# Designing a minibinder against a Chloroflexota HMA domain

The binder covers a patch of the target, an HMA domain-containing protein from Chloroflexota, made of helical surface and neighboring loops. It mixes nonpolar and charged side chains around a histidine and a pair of cysteines. The binder is a helical protein of 93 residues.

Target sequence: MNRMNSASTSVTLISPDISCEHCQRAIESTLGALQGVERVSVDIAGKSIQLSYDPARISLEQIEKQLDEIGYSIVH

Starting binder: SDEDFDELMDRIERDLREFERKAEEEEDKFDRRQVNRIMDEYERLFDEAEEHMRSPEQADRVEDVFLRLRRAAGRARRRIRRRERRRERRRRR

Backbone model:
């Protein structure tokens, strides 16, 4: 309930490299292990990643770097 | 069977080590469609291995090898992007 430490940000990222359930599992497990990432949901058909994170603990740049390391580039 | 799982995974890992080495030696001439076809072939092999999978340890092996494959593909795809951008800039100038 205390707002000063609980702000979270939601975004949807697009990666054309997402193709299958193995991709979904790899992304969800890799990002879900990061401190500050709260929700991760991959839509295989839409090639998209819906995520929520606490910007005081992790930045979107850090999240995108983790995705690029496992082969998922993001279209801006 | 467990023997079928192990043989298929051993083959996948051997082929993957060769792909990793080629990506590291900078040589390659892969284009984007070739990398996509390689990834589709590996995904089919992983699906086949999972049909023989019986234990959490086998599942962990599959996930670990899949992540190694994704990292190698990421390196190859980044090189392809860099090469395509350099060619495009030279032709525009």
């Amino acid at each position: 309930m205390n707002r000063m430490n609980s702000a979270s940000t939601s975004v949807t990222l697009i990666s054309p490299d997402i193709s299958c359930e193995h991709c979904q599992r790899a992304i969800e497990s890799t990002l879900g292990a990061l401190q500050g990432v709260e929700r991760v949901s991959v839509d295989i058909a839409g090639k998209s990643i819906q995520l929520s994170y606490d910007p005081a603990r992790i930045s979107l740049e850090q999240i995108e770097k983790q995705l690029d390391e496992i082969g998922y580039s993001i279209v801006h | 069977s467990d023997e079928d799982f192990d043989e298929l995974m051993d083959r996948i890992e051997r082929d993957l080590r060769e792909f990793e080495r080629k990506a590291e030696e900078e040589e390659d001439k892969f284009d984007r469609r070739q990398v996509n076809r390689i990834m589709d072939e590996y995904e089919r092999l992983f699906d086949e291995a999972e049909e023989h999978m019986r234990s959490p340890e086998q599942a962990d092996r599959v996930e670990d090898v899949f992540l190694r494959l994704r990292r190698a593909a990421g390196r190859a795809r980044r090189r392809i992007r860099r090469r395509e951008r350099r060619r495009e800039r030279r032709r525009r100038r």

All structures and binding effects here are computed, not measured, and may be mistaken. Each candidate is built on the best design so far, the incumbent, and compared with it. Substitutions always refer to the binder.

## Helix 3 and the outer face of helix 1

Arg70Ile, in binder helix 3, is predicted to disfavor binding. The arginine lies against target Ile70 and Tyr72 and hydrogen-bonds to Tyr72 and the Gly71 backbone. Isoleucine is shorter and has no polar tip, which may explain why this candidate cannot be placed reliably on the target.

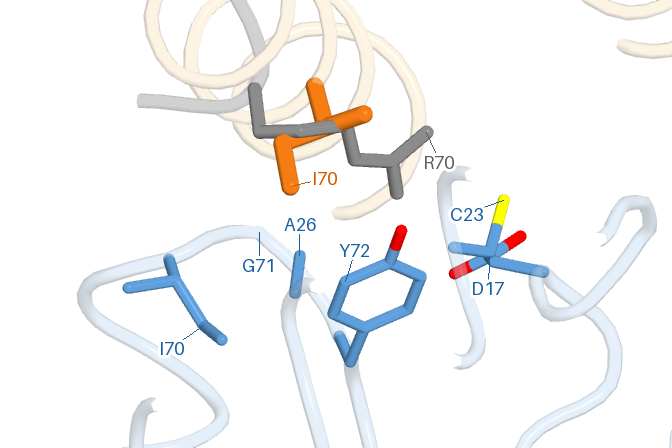
Binder Arg70Ile near target Ile70, Gly71 and Tyr72, with the old side chain in gray, the new one in orange and target residues in blue. The close-ups each come from a single predicted structure, whose polar contacts are dashed; only those that persist from model to model count as bonds in the text.

With Arg17Glu, in helix 1, the modelled complex seems about as tightly bound. Neither side chain holds a contact with the target, and the loss of binder Arg71's packing on target Ile70 has no evident cost. The starting design remains the incumbent.

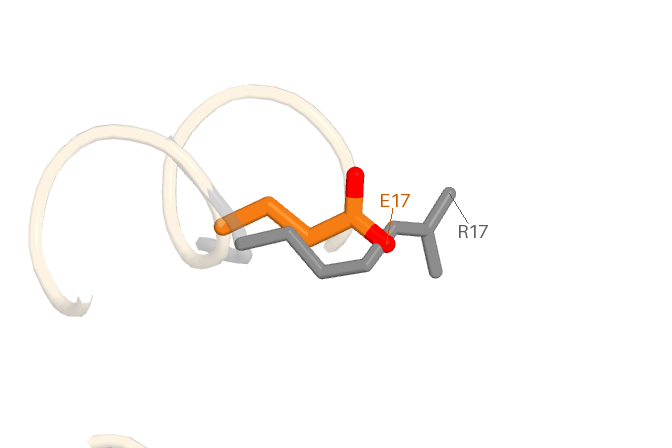
Binder Arg17Glu, with no target residue close enough to show.

Carrying Glu63Leu, in helix 3, the predicted complex appears more stable than the incumbent. The glutamate only grazes target Arg25, whereas leucine settles against Arg25 and Ala26. The alanine and the hydrocarbon stem of the arginine probably suit a nonpolar partner. This candidate becomes the incumbent.

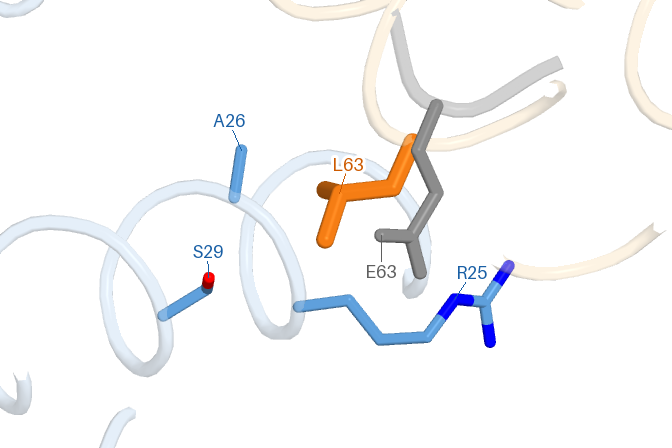
Binder Glu63Leu beside target Arg25, Ala26 and Ser29.

Arg78Met, farther along helix 3, strongly disfavors predicted binding. The arginine forms a salt bridge with target Asp68 and hydrogen-bonds to its backbone, while uncharged methionine finds no lasting contact. Other links go too: binder Arg70 to target Tyr72, binder Arg77 to target Asp17 and binder Arg81 to target Asp68. The disturbance seems to spread along the helix.

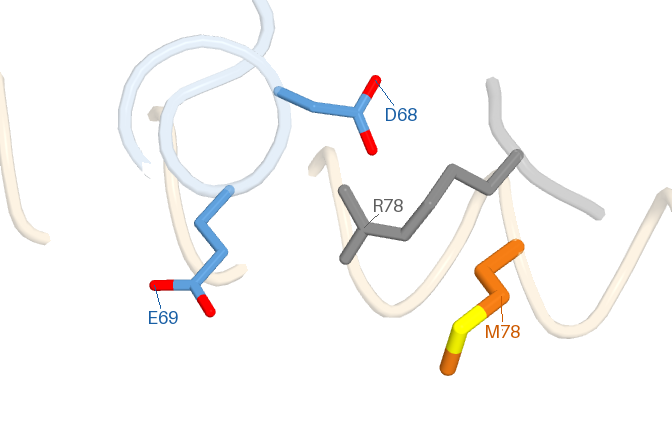
Binder Arg78Met beside target Asp68 and Glu69.

With Phe66Thr and Arg78Phe, both in helix 3, the computed complex seems far more loosely bound, and the binder has no dependable position. Threonine is probably too small to replace a ring resting on target His22, Cys23 and Ala26, and phenylalanine cannot form a salt bridge with target Asp68. Either change could be responsible.

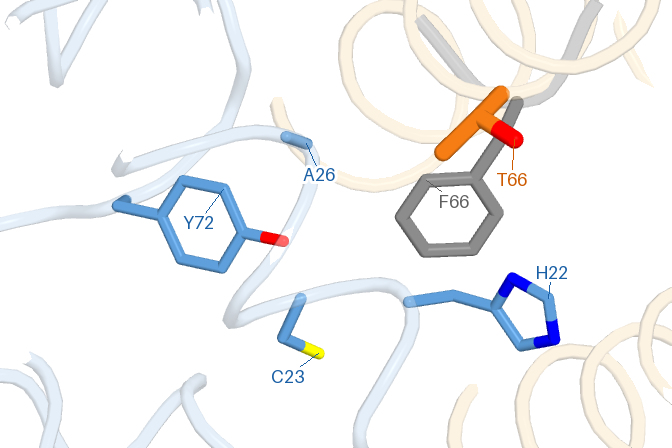
Binder Phe66Thr near target His22, Cys23, Ala26 and Tyr72.

## Around target His22 and Arg25

Carrying Glu50Asp in helix 2 and Arg93Gln at the C-terminus, the predicted complex appears far more stable than the incumbent. Glu50 packs against and hydrogen-bonds to target His22 and forms a salt bridge with target Arg25. The shorter aspartate keeps only the hydrogen bond. Binder Glu43 also stops packing on target Cys20, and binder Asp47 loses its bond to His22.

These losses do not explain the gain. Position 93 has no stable target contact before or after, making Asp50 the likelier contributor, but neither substitution is tested alone. Both are carried forward.

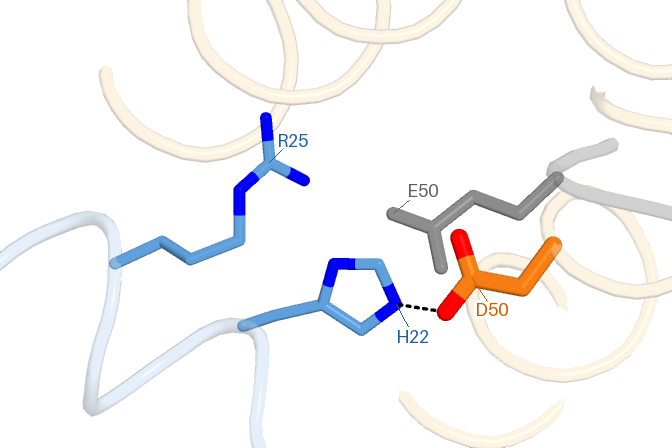
Binder Glu50Asp beside target His22 and Arg25.

Phe46Tyr in helix 2, with Leu63Val, Arg71Gln and Arg78Gly in helix 3, is predicted to disfavor binding heavily. In the incumbent, these positions meet target His22, the Arg25 and Ala26 pair, Ile70 and Asp68, respectively. No convincing arrangement emerges for the candidate. Losing Arg78 fits the methionine result, though the other changes may contribute.

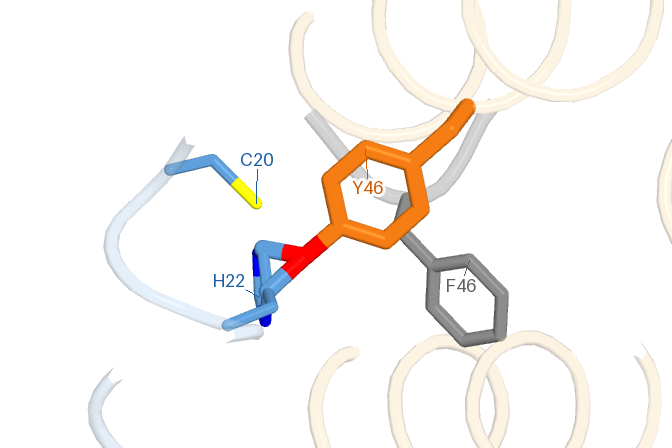
Binder Phe46Tyr beside target Cys20 and His22.

With Phe46Tyr, Asp50Ile, Leu63Met and Arg70His, the modelled complex seems much more loosely bound, and its geometry is uncertain. Isoleucine cannot keep Asp50's hydrogen bond to target His22, and histidine probably lacks Arg70's reach across target Ile70, Gly71 and Tyr72. The packing residues at binder 46 and 63 change too, so no single cause stands out.

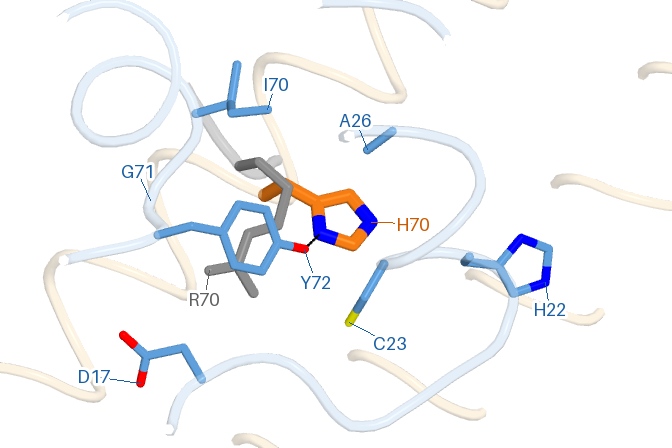
Binder Arg70His near target Ile70, Gly71 and Tyr72.

Carrying Glu43Gln, Phe46Val, Asp47Leu and Asp50Asn, all in helix 2, the predicted complex appears far less stable than the incumbent. Glu43 and Asp50 hydrogen-bond to target Ser19 and His22, Phe46 rests on His22, and Asp47 has no regular partner. Removing the acids and the ring together may leave too little to hold this helix, and the candidate has no reliable placement.

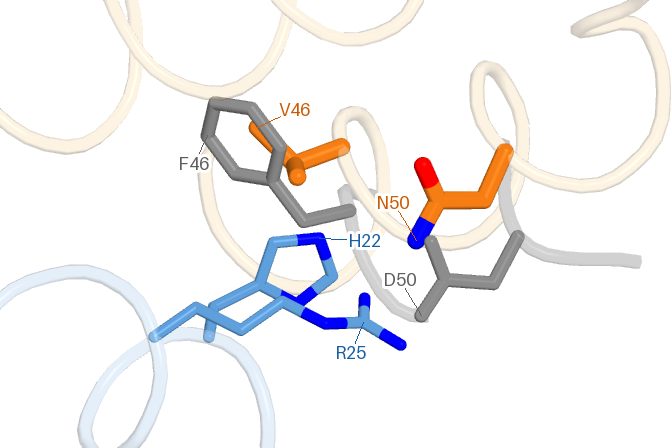
Binder Asp50Asn and Phe46Val beside target His22 and Arg25.

Glu43Ile with Phe46Asn strongly disfavors binding in the prediction, again leaving the binder's position unresolved. Isoleucine cannot hydrogen-bond to target Ser19, and small, polar asparagine is a poor stand-in for the ring against target His22. Their separate effects are unknown.

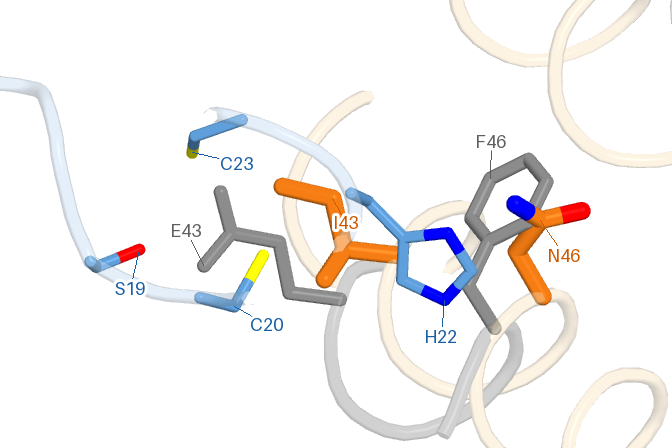
Binder Glu43Ile and Phe46Asn near target Ser19, Cys20, His22 and Cys23.

## Helix 1 and the Arg25 side of the interface

With Glu24Arg, in helix 1, the computed complex seems about as tightly bound. Neither residue engages the target, which probably explains why the charge reversal matters so little. The incumbent stays.

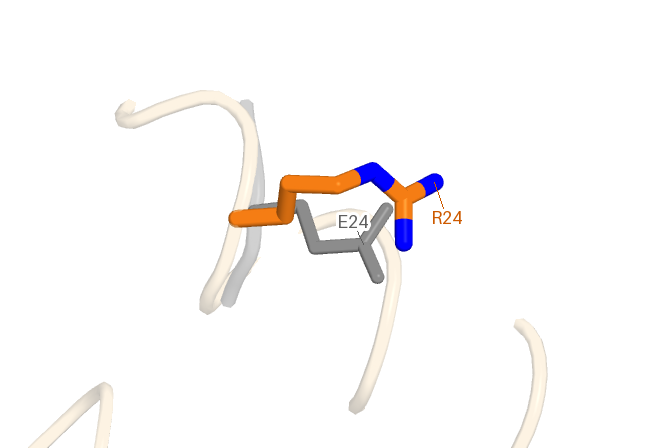
Binder Glu24Arg, with no target residue in range to draw.

Carrying Asp50Tyr, the predicted complex appears much less stable than the incumbent. In place of aspartate's hydrogen bond to target His22, tyrosine packs against His22 and Arg25 and hydrogen-bonds to Arg25. Binder Glu43 and Asp47 regain their contacts with target Cys20 and His22, but the backbone of binder Ala59 loses its hydrogen bond to Arg25. The bulky ring may divert Arg25 from a better arrangement, so added contacts need not mean a better fit.

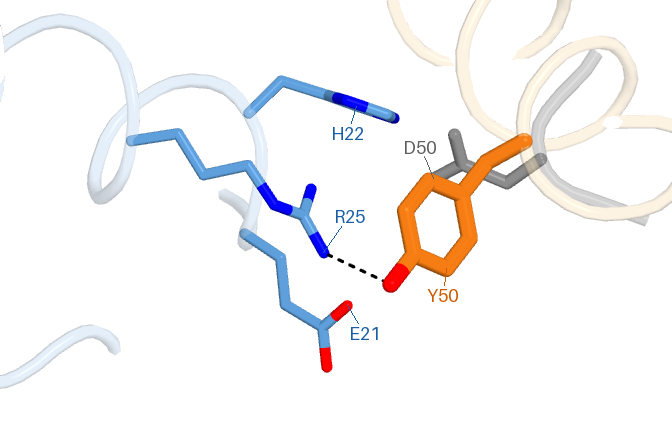
Binder Asp50Tyr near target Glu21, His22 and Arg25.

## Along helix 3 and its flanks

The combination of Phe46Val, Leu63Trp, Arg71Ile and Arg77Lys is predicted to disfavor binding. Valine still meets target His22, and tryptophan adds His22 to leucine's partners, Arg25 and Ala26. Isoleucine only skims target Glu69 and Ile70, where arginine packed on Ile70. Lysine keeps the salt bridge to target Asp17 and adds a hydrogen bond to the target's Gly71 backbone.

Meanwhile, binder Ala59, Phe66 and Leu67 lose their contacts with target Arg25, Ala26 and Ile70, respectively. Tryptophan may be wedging the helix away, although its effect is not isolated.

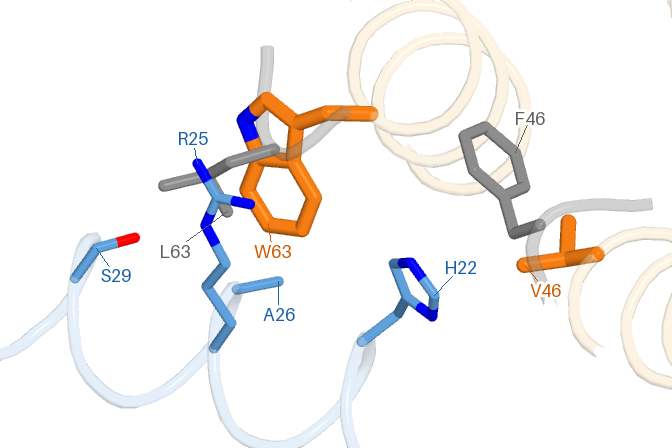
Binder Leu63Trp and Phe46Val near target His22, Arg25, Ala26 and Ser29.

With Glu43Met in helix 2 and Leu67Ile, Gly74Ala and Ala76His in helix 3, the modelled complex seems more tightly bound. Methionine gives up the hydrogen bond to target Ser19 and brushes Cys20 and His22. Isoleucine keeps leucine's packing on target Ala26 but not on Ile70. Alanine adds Ile70 to glycine's faint contacts with target Asp68, Glu69 and Gly71, while position 76 remains unengaged.

Binder Arg77 and Arg81 lose their salt bridges, and Arg78 its hydrogen bond to the target's Asp68 backbone, so the contacts leave the gain unexplained. Alanine may stiffen the helix relative to glycine, but no substitution can be credited alone. All four enter the incumbent.

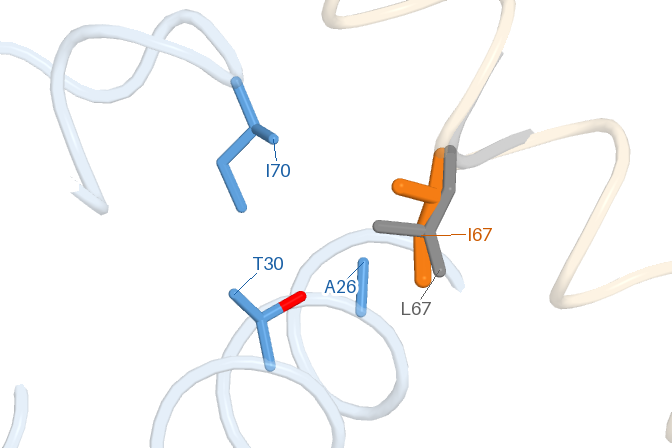
Binder Leu67Ile near target Ala26, Thr30 and Ile70.

Carrying Phe66Arg, the predicted complex appears far less stable than the incumbent, with no trustworthy binding arrangement. Phenylalanine covers target His22, Cys23 and Ala26. A flexible, charged side chain presumably cannot replace the flat nonpolar ring there.

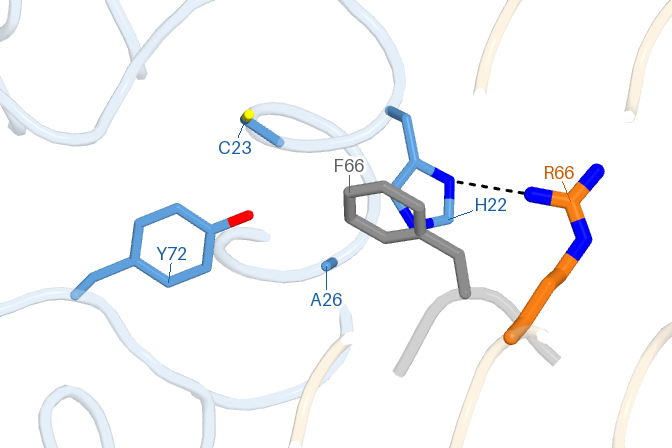
Binder Phe66Arg near target His22, Cys23, Ala26 and Tyr72.

Asp2Thr and Arg11Gln in helix 1, Glu27Pro in a loop and Arg79Glu in helix 3 together have a roughly neutral influence on predicted binding. None of these positions holds a target contact before or after, and the incumbent is retained.

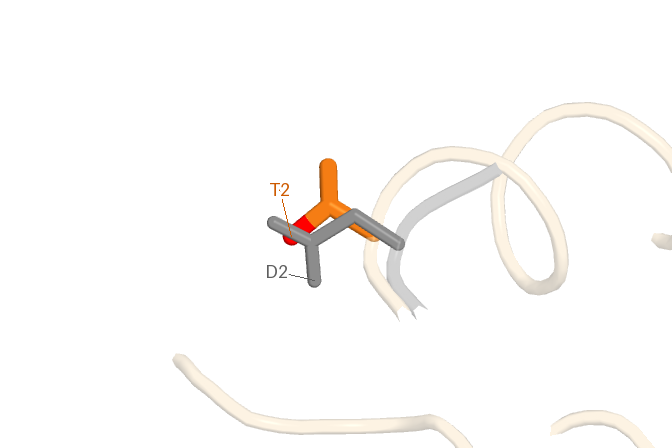
Binder Asp2Thr, with no target residue near enough to appear.

## What the target asks of a binder

The best design carries Glu43Met, Glu50Asp, Glu63Leu, Leu67Ile, Gly74Ala, Ala76His and Arg93Gln. It is predicted to bind far better than the start, and its interface is modelled with confidence.

Final binder: SDEDFDELMDRIERDLREFERKAEEEEDKFDRRQVNRIMDEYMRLFDEADEHMRSPEQADRVLDVFIRLRRAAARHRRRIRRRERRRERRRRQ

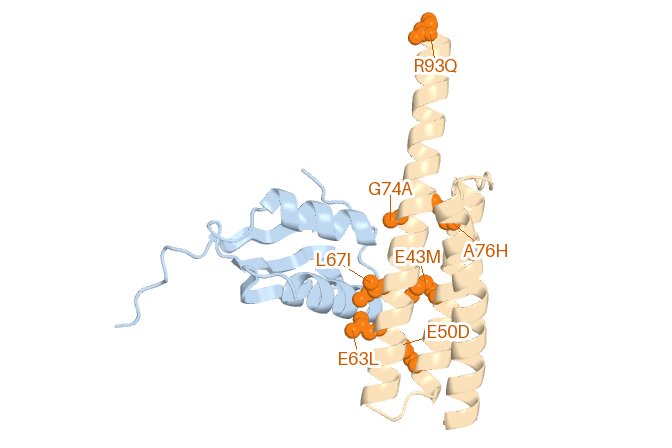
The final complex, with the target in pale blue, the binder in pale orange and side chains that differ from the start as orange spheres.

The predictions favor nonpolar cover over target His22, Cys23, Ala26 and the stem of Arg25, supplied by binder Phe66, Leu63, Ile67 and Phe46. The evidence is most direct for phenylalanine at 66 and leucine at 63, since Phe46 and position 67 change only in combinations.

Around that core, they favor a short acid at binder 50 to hydrogen-bond with target His22, and room for target Arg25 to reach the binder's Ala59 backbone. Binder 70 suits arginine, whose length and polar tip engage target Ile70, Gly71 and Tyr72. Binder Arg78 is worth keeping, because every candidate replacing it fares far worse, although its link to target Asp68 is not among the final design's firm contacts.

The predictions argue against a bulky ring at binder 50, a charged residue at 66, shorter side chains at 70 and, less certainly, tryptophan at 63. The helix 1 substitutions tried, away from the interface, make little difference.